Student: What is the target, and where does the antibody Fv sit?

Tutor: It is a PRD domain-containing protein from Sebaldella, possibly just one domain of it. The site is mostly helical, mixing hydrophobic and acidic side chains, and includes the chain's end. Every structure, gain, loss and tie here is a computational estimate, not a measurement.

Student: The target sequence is: MEQNFLEDVRQHLGLSEADFSKYTENAAEVEKILEENNVIFTYEFKLVFYSHIVSFCQRLEAKEKLNVTNSGFEEEVSKEAYGISSKIITMLSEKYGTEADDLEIILAAIQIQLALEFQNQ

The starting Fv is: VH: EVQLVQSGAEVKKPGESLKISCKGSGYNFNANIISWVRQMPGKGLEWMGFIDTDISRINYAPSFQGQVTISADKSISTAYLQWSSLKASDTAMYYCARLEPTEIVLIMDSWGQGTLVTVSS VL: DIQMTQSPSSLSASVGDRVTITCRASQSVRRRLAWYQQKPGKAPKLLIYAASILYSGVPSRFSGSGSGTDFTLTISSLQPEDFATYYCQQARKLPYTFGQGTKVEIK

A model of the two together, with the target as the first chain:
Amino acid sequence: MEQNFLEDVRQHLGLSEADFSKYTENAAEVEKILEENNVIFTYEFKLVFYSHIVSFCQRLEAKEKLNVTNSGFEEEVSKEAYGISSKIITMLSEKYGTEADDLEIILAAIQIQLALEFQNQ
Amino acid sequence: EVQLVQSGAEVKKPGESLKISCKGSGYNFNANIISWVRQMPGKGLEWMGFIDTDISRINYAPSFQGQVTISADKSISTAYLQWSSLKASDTAMYYCARLEPTEIVLIMDSWGQGTLVTVSS
Amino acid sequence: DIQMTQSPSSLSASVGDRVTITCRASQSVRRRLAWYQQKPGKAPKLLIYAASILYSGVPSRFSGSGSGTDFTLTISSLQPEDFATYYCQQARKLPYTFGQGTKVEIK
């Protein structure tokens, strides 16, 4: 069930099974938070979102930050999407011994909000 | 690379039924969202609705609700647009397009070649 | 429904000209605005999404700007292959809606 979707994420990112295997627990913890908050991704949304999450985990491992300004999209993020994203980004950041970065929270929140809007339309 | 291939041109009379198809191909055609777009002769583009094949959710533009049926067969990666009783005003080009989430918005990035439907006495 | 109005409906231009097309929404679509190019007998092609982001493979002479209700597509130096009809499309609210189109003709 989750394994087929995770294999597609791995292939989308071009990662070996060995390199990808260390993110599967992180993905499962993220899925639990999404389920608890009633976020239901269709397949294409899941592929995009979890590809982003794995890339974020790679940045955490490398102690790298995004250098992209995304200020034009902060106003499109609802409190609900921001809150859910904050839980996810904080949980992952703490696993890697760092503080949650507001830009990362906003970027993940945009995708959560897009999915929630699509579900409710 | 995803490709959308539509069924061939149709010449019909008022009152006849019709079902046209949009078949997706490519490794990445899993659980897609397929839109239908009408273009009447010499006119602009009109979004008709979509089907999300993952959750079997259908949305119609209000002017097309009750006028057409959108459906899909996920096992053969095919979406359908169907009329129970064609009118001369249904004469148009009909496109299918994949509606894809990006990290920030939904886009229609892949389009079928179009199906010309001519309805005349 | 959000109505999208393009201006002009058509224009004539020469190769090398700077071309500007505008799109106005009846209510804010924020930055959820796309531009498409369509040549006769062909399906539309996505050029710009999120008001200003160039789709993969689209030449850099195309650019988009705007937010809210007023949007602009610019072709900085018109090429022979750019003679086509251009459509804006809002993607904020269902039903998605297109502008009526702007035909860019040679001359």

Tutor: Numbering is sequential along each chain. Antibody residues carry VH or VL; all others are the target's.

Student: The first step changes VH Asp52 to Pro, VH Asp54 to Glu, VH Arg57 to Ser and VH Glu103 to Gly. Gain, loss or neutral?

Tutor: A large predicted loss. The original residues touch Thr42, Tyr43, Gln111, Phe118 and Gln121, but the variant has no reliable pose, and no single change can be blamed. The start remains the working design.

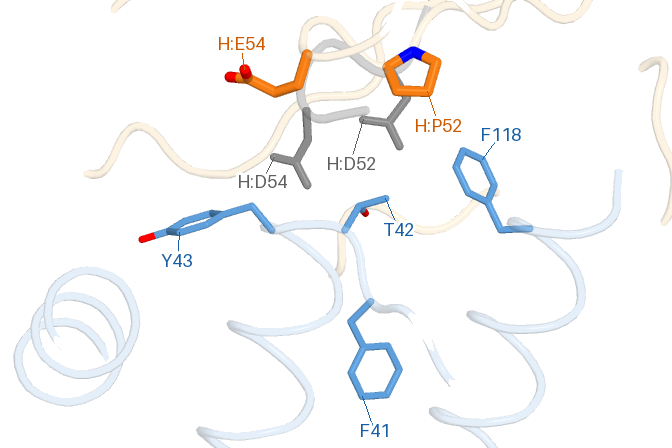
VH Asp52 to Pro and VH Asp54 to Glu, overlaid on the earlier pose near Thr42, Tyr43 and Phe118, with old side chains gray, new ones orange and target residues blue. In every panel, a dashed line is a polar contact in that particular model; the text counts only contacts that most of the models share.

Student: With VH Glu103 to Ile, binding stays about equal. True or false?

Tutor: True, as predicted. Both side chains lie against Gln111, so that contact apparently needs no charge. We stay with Glu.

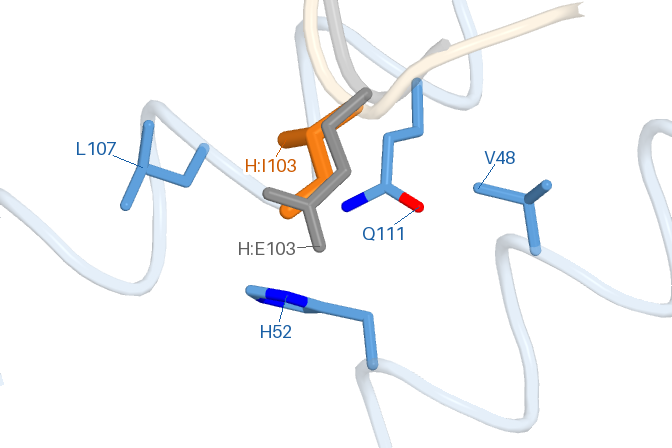
VH Glu103 to Ile, with Val48, His52 and Gln111.

Student: VH Asp54 to Glu alone: keep or toss?

Tutor: Keep; predicted binding improves greatly. Asp in this CDR-H2 position touches Thr42 and hydrogen-bonds to the Tyr43 backbone. Glu does both and also packs against Tyr43, probably thanks to its extra methylene. It enters the working design.

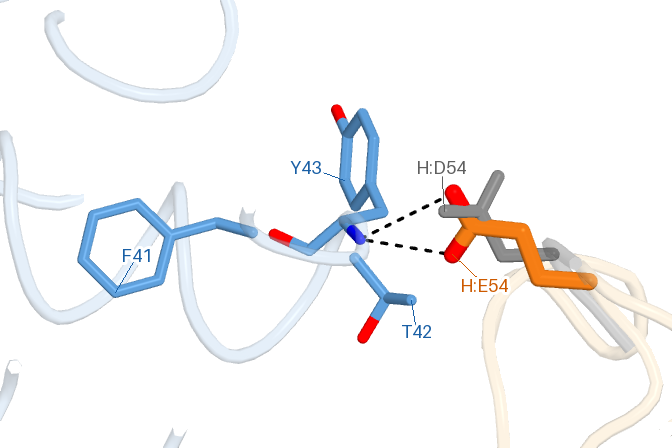
VH Asp54 to Glu, with Phe41, Thr42 and Tyr43.

Student: How would you label VL Tyr96 to Val?

Tutor: A large computed loss, so Tyr stays. This CDR-L3 residue only grazes Phe118, yet with Val no dependable pose emerges. That contact explains little; perhaps the ring supports neighbouring loops.

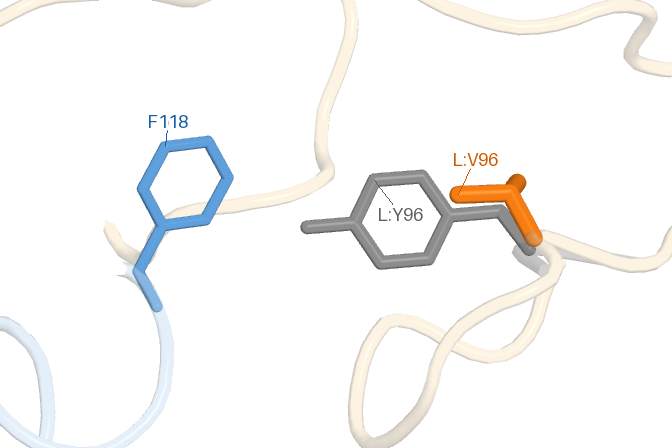
VL Tyr96 to Val, overlaid on the earlier pose beside Phe118.

Student: Is it true that VH Glu103 to Thr with VL Arg30 to Lys leaves binding about equal?

Tutor: False; it is predicted to weaken, and both are dropped. VH Glu103 now reaches Val48, His52 and Gln111, whereas Thr touches only Gln111. VL Lys30 gains a hydrogen bond to the Glu75 backbone but lacks Arg's salt bridge to Glu76. Either change could be responsible.

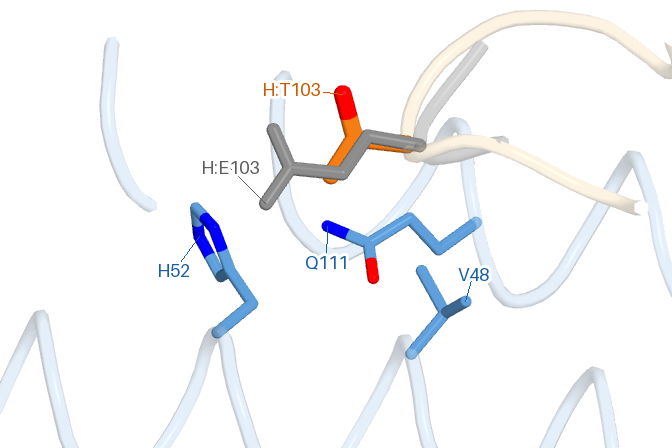
VH Glu103 to Thr, with Val48, His52 and Gln111.

Student: Keep or toss VH Arg57 to His, VH Thr102 to Val, VH Val105 to Ile and VL Leu94 to Lys?

Tutor: Toss; modelled binding is far worse, with no trustworthy pose. Beforehand, VH Arg57 bonds to the Phe118 backbone, VL Leu94 rests on Gln121, and the other two merely brush the target. The cause stays unresolved.

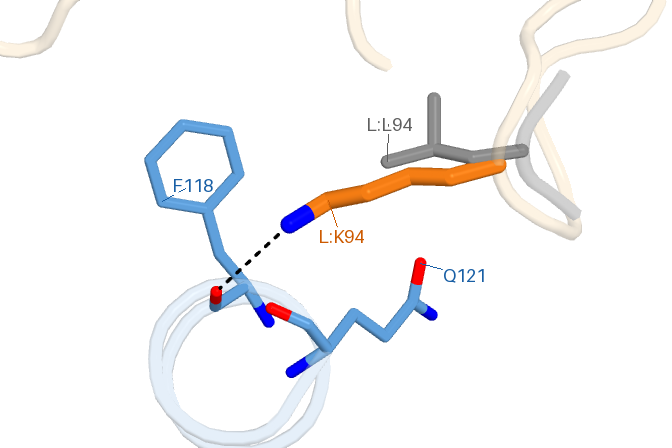
VL Leu94 to Lys, with Phe118 and Gln121.

Student: VH Ile104 to Leu with VH Val105 to Thr: gain, loss or neutral?

Tutor: A predicted gain, and both carry forward. In CDR-H3, VH Leu104 keeps Ile's contact with Phe73 and adds Ile110, while VH Thr105, like Val, hardly meets Leu114. Leucine's branching may suit this hydrophobic patch, though the pair is never separated.

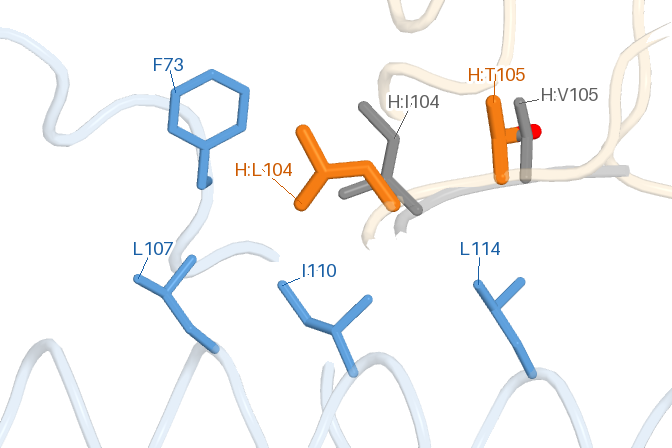
VH Ile104 to Leu and VH Val105 to Thr, with Phe73, Ile110 and Leu114.

Student: VL Leu94 to Thr binds about as well as the working design. True or false?

Tutor: False; it is expected to bind better, so we adopt it. Leu only packs against the terminal Gln121. Thr packs there too and adds hydrogen bonds through both backbone and side chain. A small hydroxyl-bearing residue plausibly suits this polar partner.

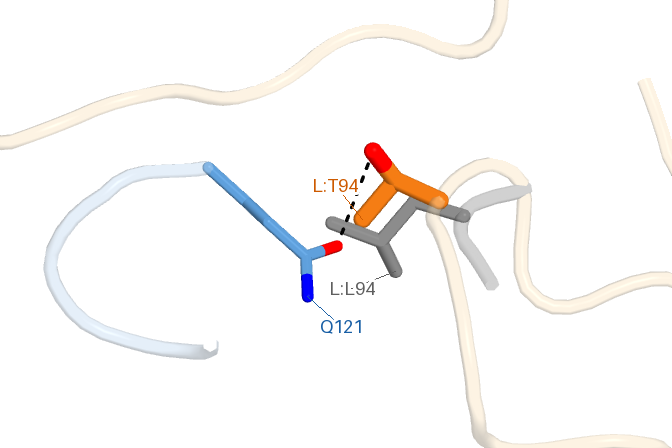
VL Leu94 to Thr, beside Gln121.

Student: Do we keep VH Thr105 to Asn with VL Thr94 to Ser?

Tutor: Toss them; predicted binding worsens. VH Asn105 remains marginal at Leu114. VL Ser94 retains the backbone bond to Gln121 but loses the other bond and the packing. Threonine's methyl may matter, although Asn could share the blame.

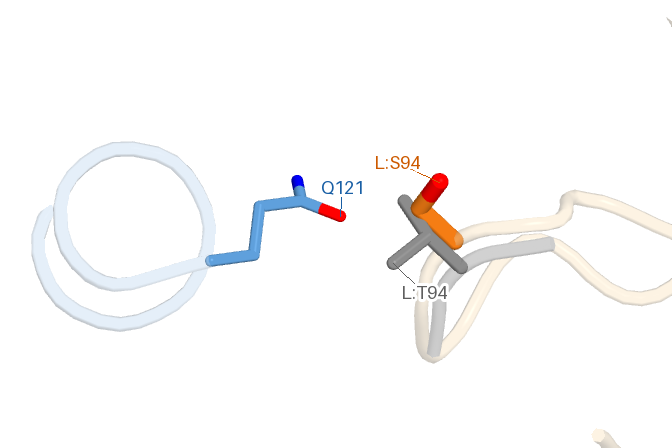
VL Thr94 to Ser, beside Gln121.

Student: Which label fits VH Arg57 to Lys?

Tutor: Neutral, by prediction. Arg hydrogen-bonds to the backbones of Phe118 and Gln121; Lys uses that of Gln119 instead. Either long, positive donor seems to serve. Arg stays.

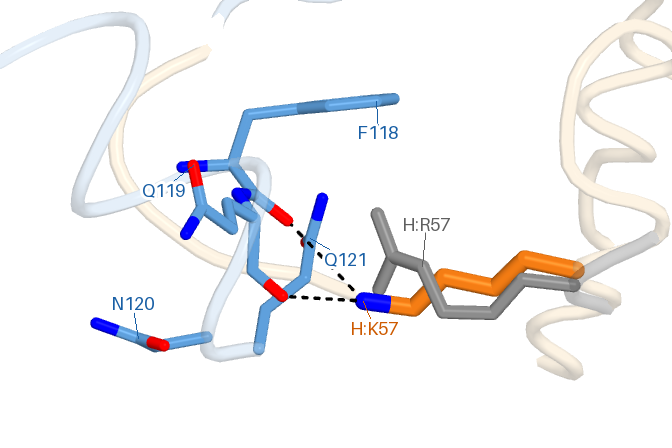
VH Arg57 to Lys, with Phe118, Gln119 and Gln121.

Student: Take VH Ala31 to Leu, VH Ile55 to Val, VH Glu100 to Lys and VL Arg30 to Tyr. About equal binding, true or false?

Tutor: False; computed binding improves, and all four join the working design. VH Leu31 reaches Tyr43, where Ala had no steady contact. VL Tyr30 gives up Arg's salt bridge, by now with Glu117, but lies against Glu76 as well as Glu75. VH Val55 still just skims Thr42. VH Lys100 makes no lasting contact, though its charge may suit nearby Glu44. No one change earns the credit.

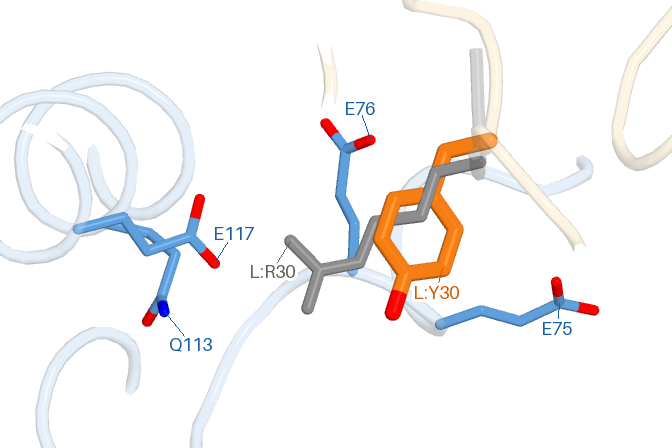
VL Arg30 to Tyr, with Glu75, Glu76 and Glu117.

Student: VH Leu31 to Val: keep or toss?

Tutor: Either; predicted binding is essentially unaffected. The smaller Val still meets Tyr43 from CDR-H1. We retain Leu.

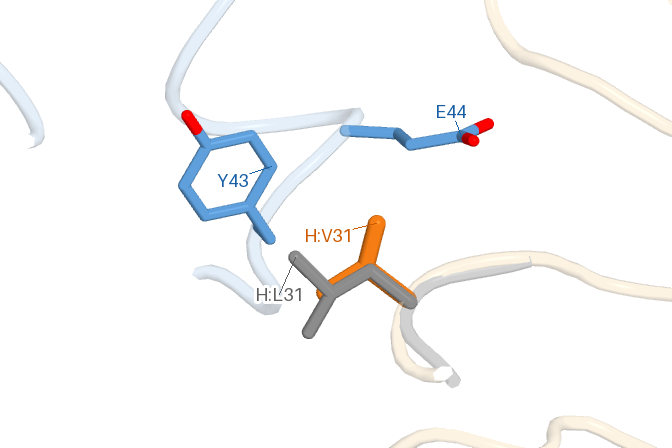
VH Leu31 to Val, with Tyr43 and Glu44.

Student: Is VH Glu54 to Asp a gain, a loss or neutral?

Tutor: A modelled loss, so Glu stays. Asp preserves the Thr42 contact and the backbone bond, but neither it nor VH Leu31 packs against Tyr43 any longer. The charge is unchanged, which again points to reach.

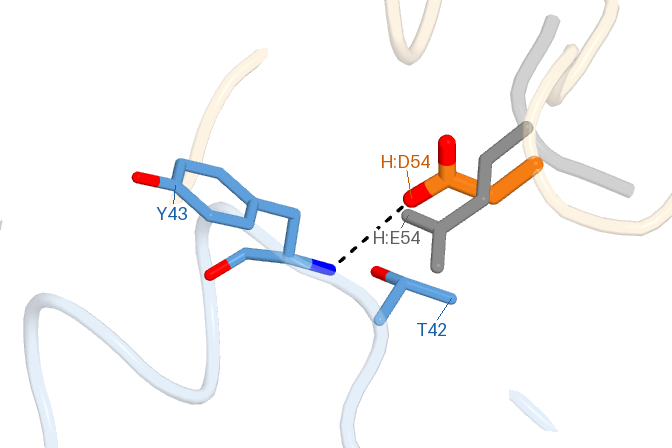
VH Glu54 to Asp, with Thr42 and Tyr43.

Student: VH Glu54 to Gly with VH Arg57 to Lys makes little difference. True or false?

Tutor: False; predicted binding falls, and we discard the pair. Gly loses the contacts with Thr42 and Tyr43, while Lys keeps the bonds to Phe118 and Gln121. Since Lys alone is neutral, Gly is the likelier cause.

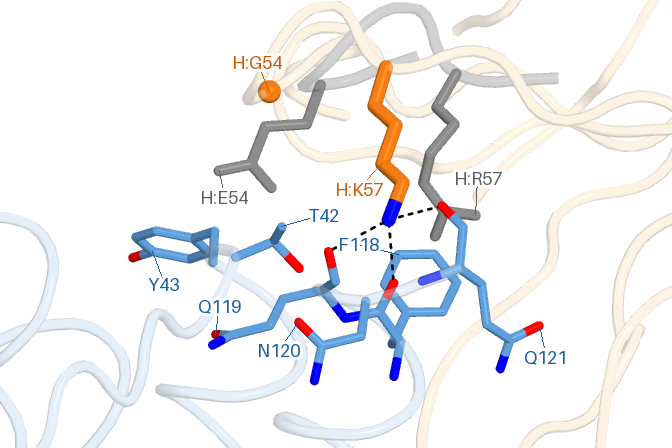
VH Glu54 to Gly and VH Arg57 to Lys, with Thr42, Tyr43, Phe118 and Gln121.

Student: Keep or toss VH Arg98 to Gly, VH Leu106 to Tyr, VL Tyr30 to Asn and VL Arg31 to Thr?

Tutor: Toss; expected binding drops sharply. VH Tyr106 holds Phe45 and Phe118 and adds Leu114, but VL Asn30 loses Glu75, VL Thr31 loses Phe73, and the unchanged VH Glu54 lets go of Thr42 and Tyr43. VH Arg98 has no steady target contact but may brace CDR-H3. Gains in one spot seem outweighed by losses elsewhere.

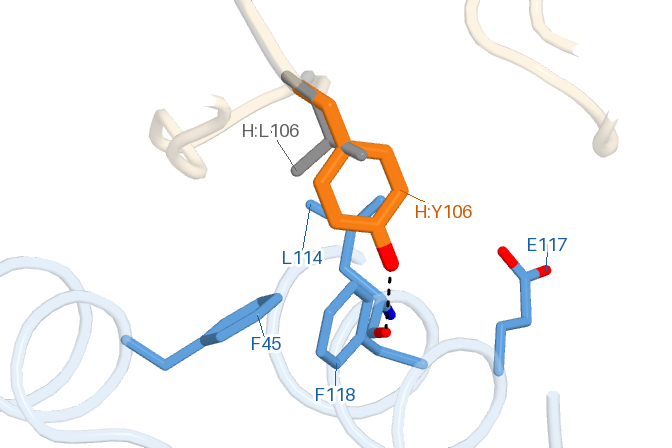
VH Leu106 to Tyr, with Phe45, Leu114 and Phe118.

Student: What label does VH Leu31 to Ala get?

Tutor: Neutral in the prediction, and Leu stays. Ala loses Tyr43 and only brushes Glu44, so that packing appears dispensable. The earlier four-change gain probably comes from its other members.

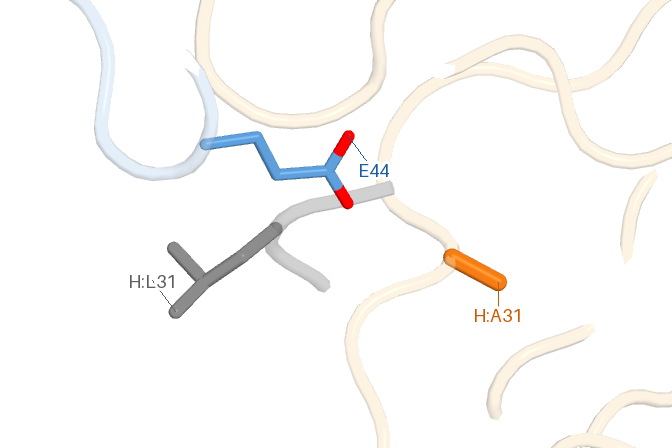
VH Leu31 to Ala near Glu44, with the old binder overlaid on the new pose.

Student: Combine VH Leu31 to Ala, VH Glu54 to Asp, VL Tyr30 to Arg and VL Thr94 to Leu. Is binding about equal?

Tutor: No; it is predicted to be far worse, and none carries forward. VH Ala31 leaves Tyr43, VH Asp54 keeps only its bond to the Tyr43 backbone, and VL Leu94 loses a hydrogen bond to Gln121. VL Arg30 gains backbone bonds and a Glu117 salt bridge, evidently not enough. The single changes implicate VH Asp54 and VL Leu94.

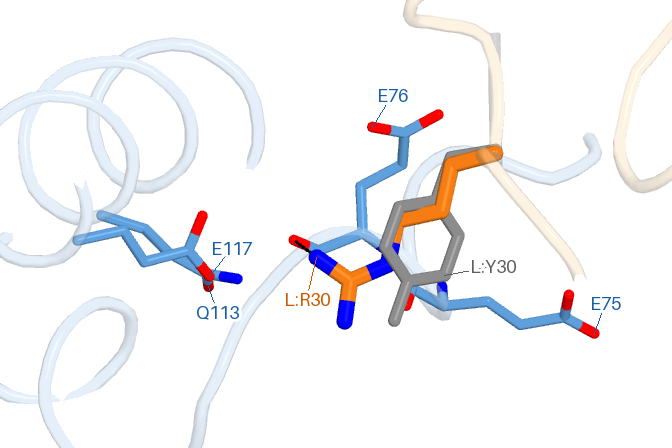
VL Tyr30 to Arg, with Glu75, Glu76 and Glu117.

Student: Which design is best overall?

Tutor: The working design, with VH Leu31, Glu54, Val55, Lys100, Leu104 and Thr105, plus VL Tyr30 and Thr94. It has a confidently modelled interface and is predicted to bind far better than the start.

Its sequence is: VH: EVQLVQSGAEVKKPGESLKISCKGSGYNFNLNIISWVRQMPGKGLEWMGFIDTEVSRINYAPSFQGQVTISADKSISTAYLQWSSLKASDTAMYYCARLKPTELTLIMDSWGQGTLVTVSS VL: DIQMTQSPSSLSASVGDRVTITCRASQSVYRRLAWYQQKPGKAPKLLIYAASILYSGVPSRFSGSGSGTDFTLTISSLQPEDFATYYCQQARKTPYTFGQGTKVEIK

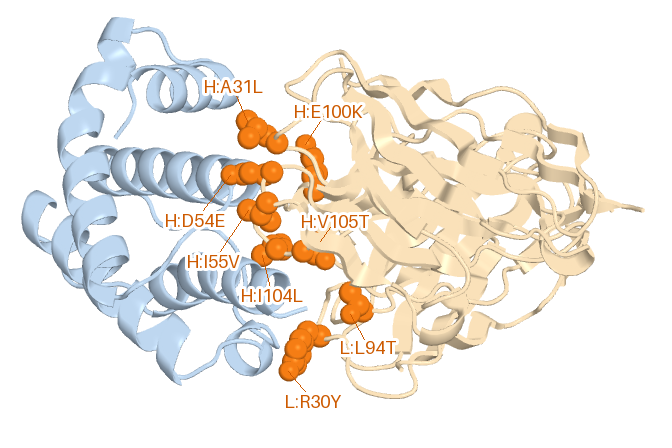
The final complex, with the target pale blue, the binder pale orange and side chains differing from the start as orange spheres.

Student: So what does this target want from a binder?

Tutor: The predictions most clearly favor Glu at VH 54, long enough to pack against Tyr43 while bonding to its backbone, and Thr at VL 94, which both packs and bonds with Gln121. Arg or Lys at VH 57 serves the backbone near the target's end.

The favored design covers Phe118 with hydrophobic VH Ile33, Phe50, Leu99 and Leu106, Phe45 with VH Pro101 and Leu106, and Ile110 with VH Leu104. VH Glu103 bonds to His52. At the acidic edge, VL Arg32 pairs with Glu76 and Glu117, while VL Tyr30 lies against Glu75 and Glu76. Most of these are not tested singly. VH 31 accepts Ala, Val or Leu.

The predictions argue against shortening VH Glu54, returning VL 94 to Leu, or shrinking VL Tyr96 to Val, however slight its direct contact looks.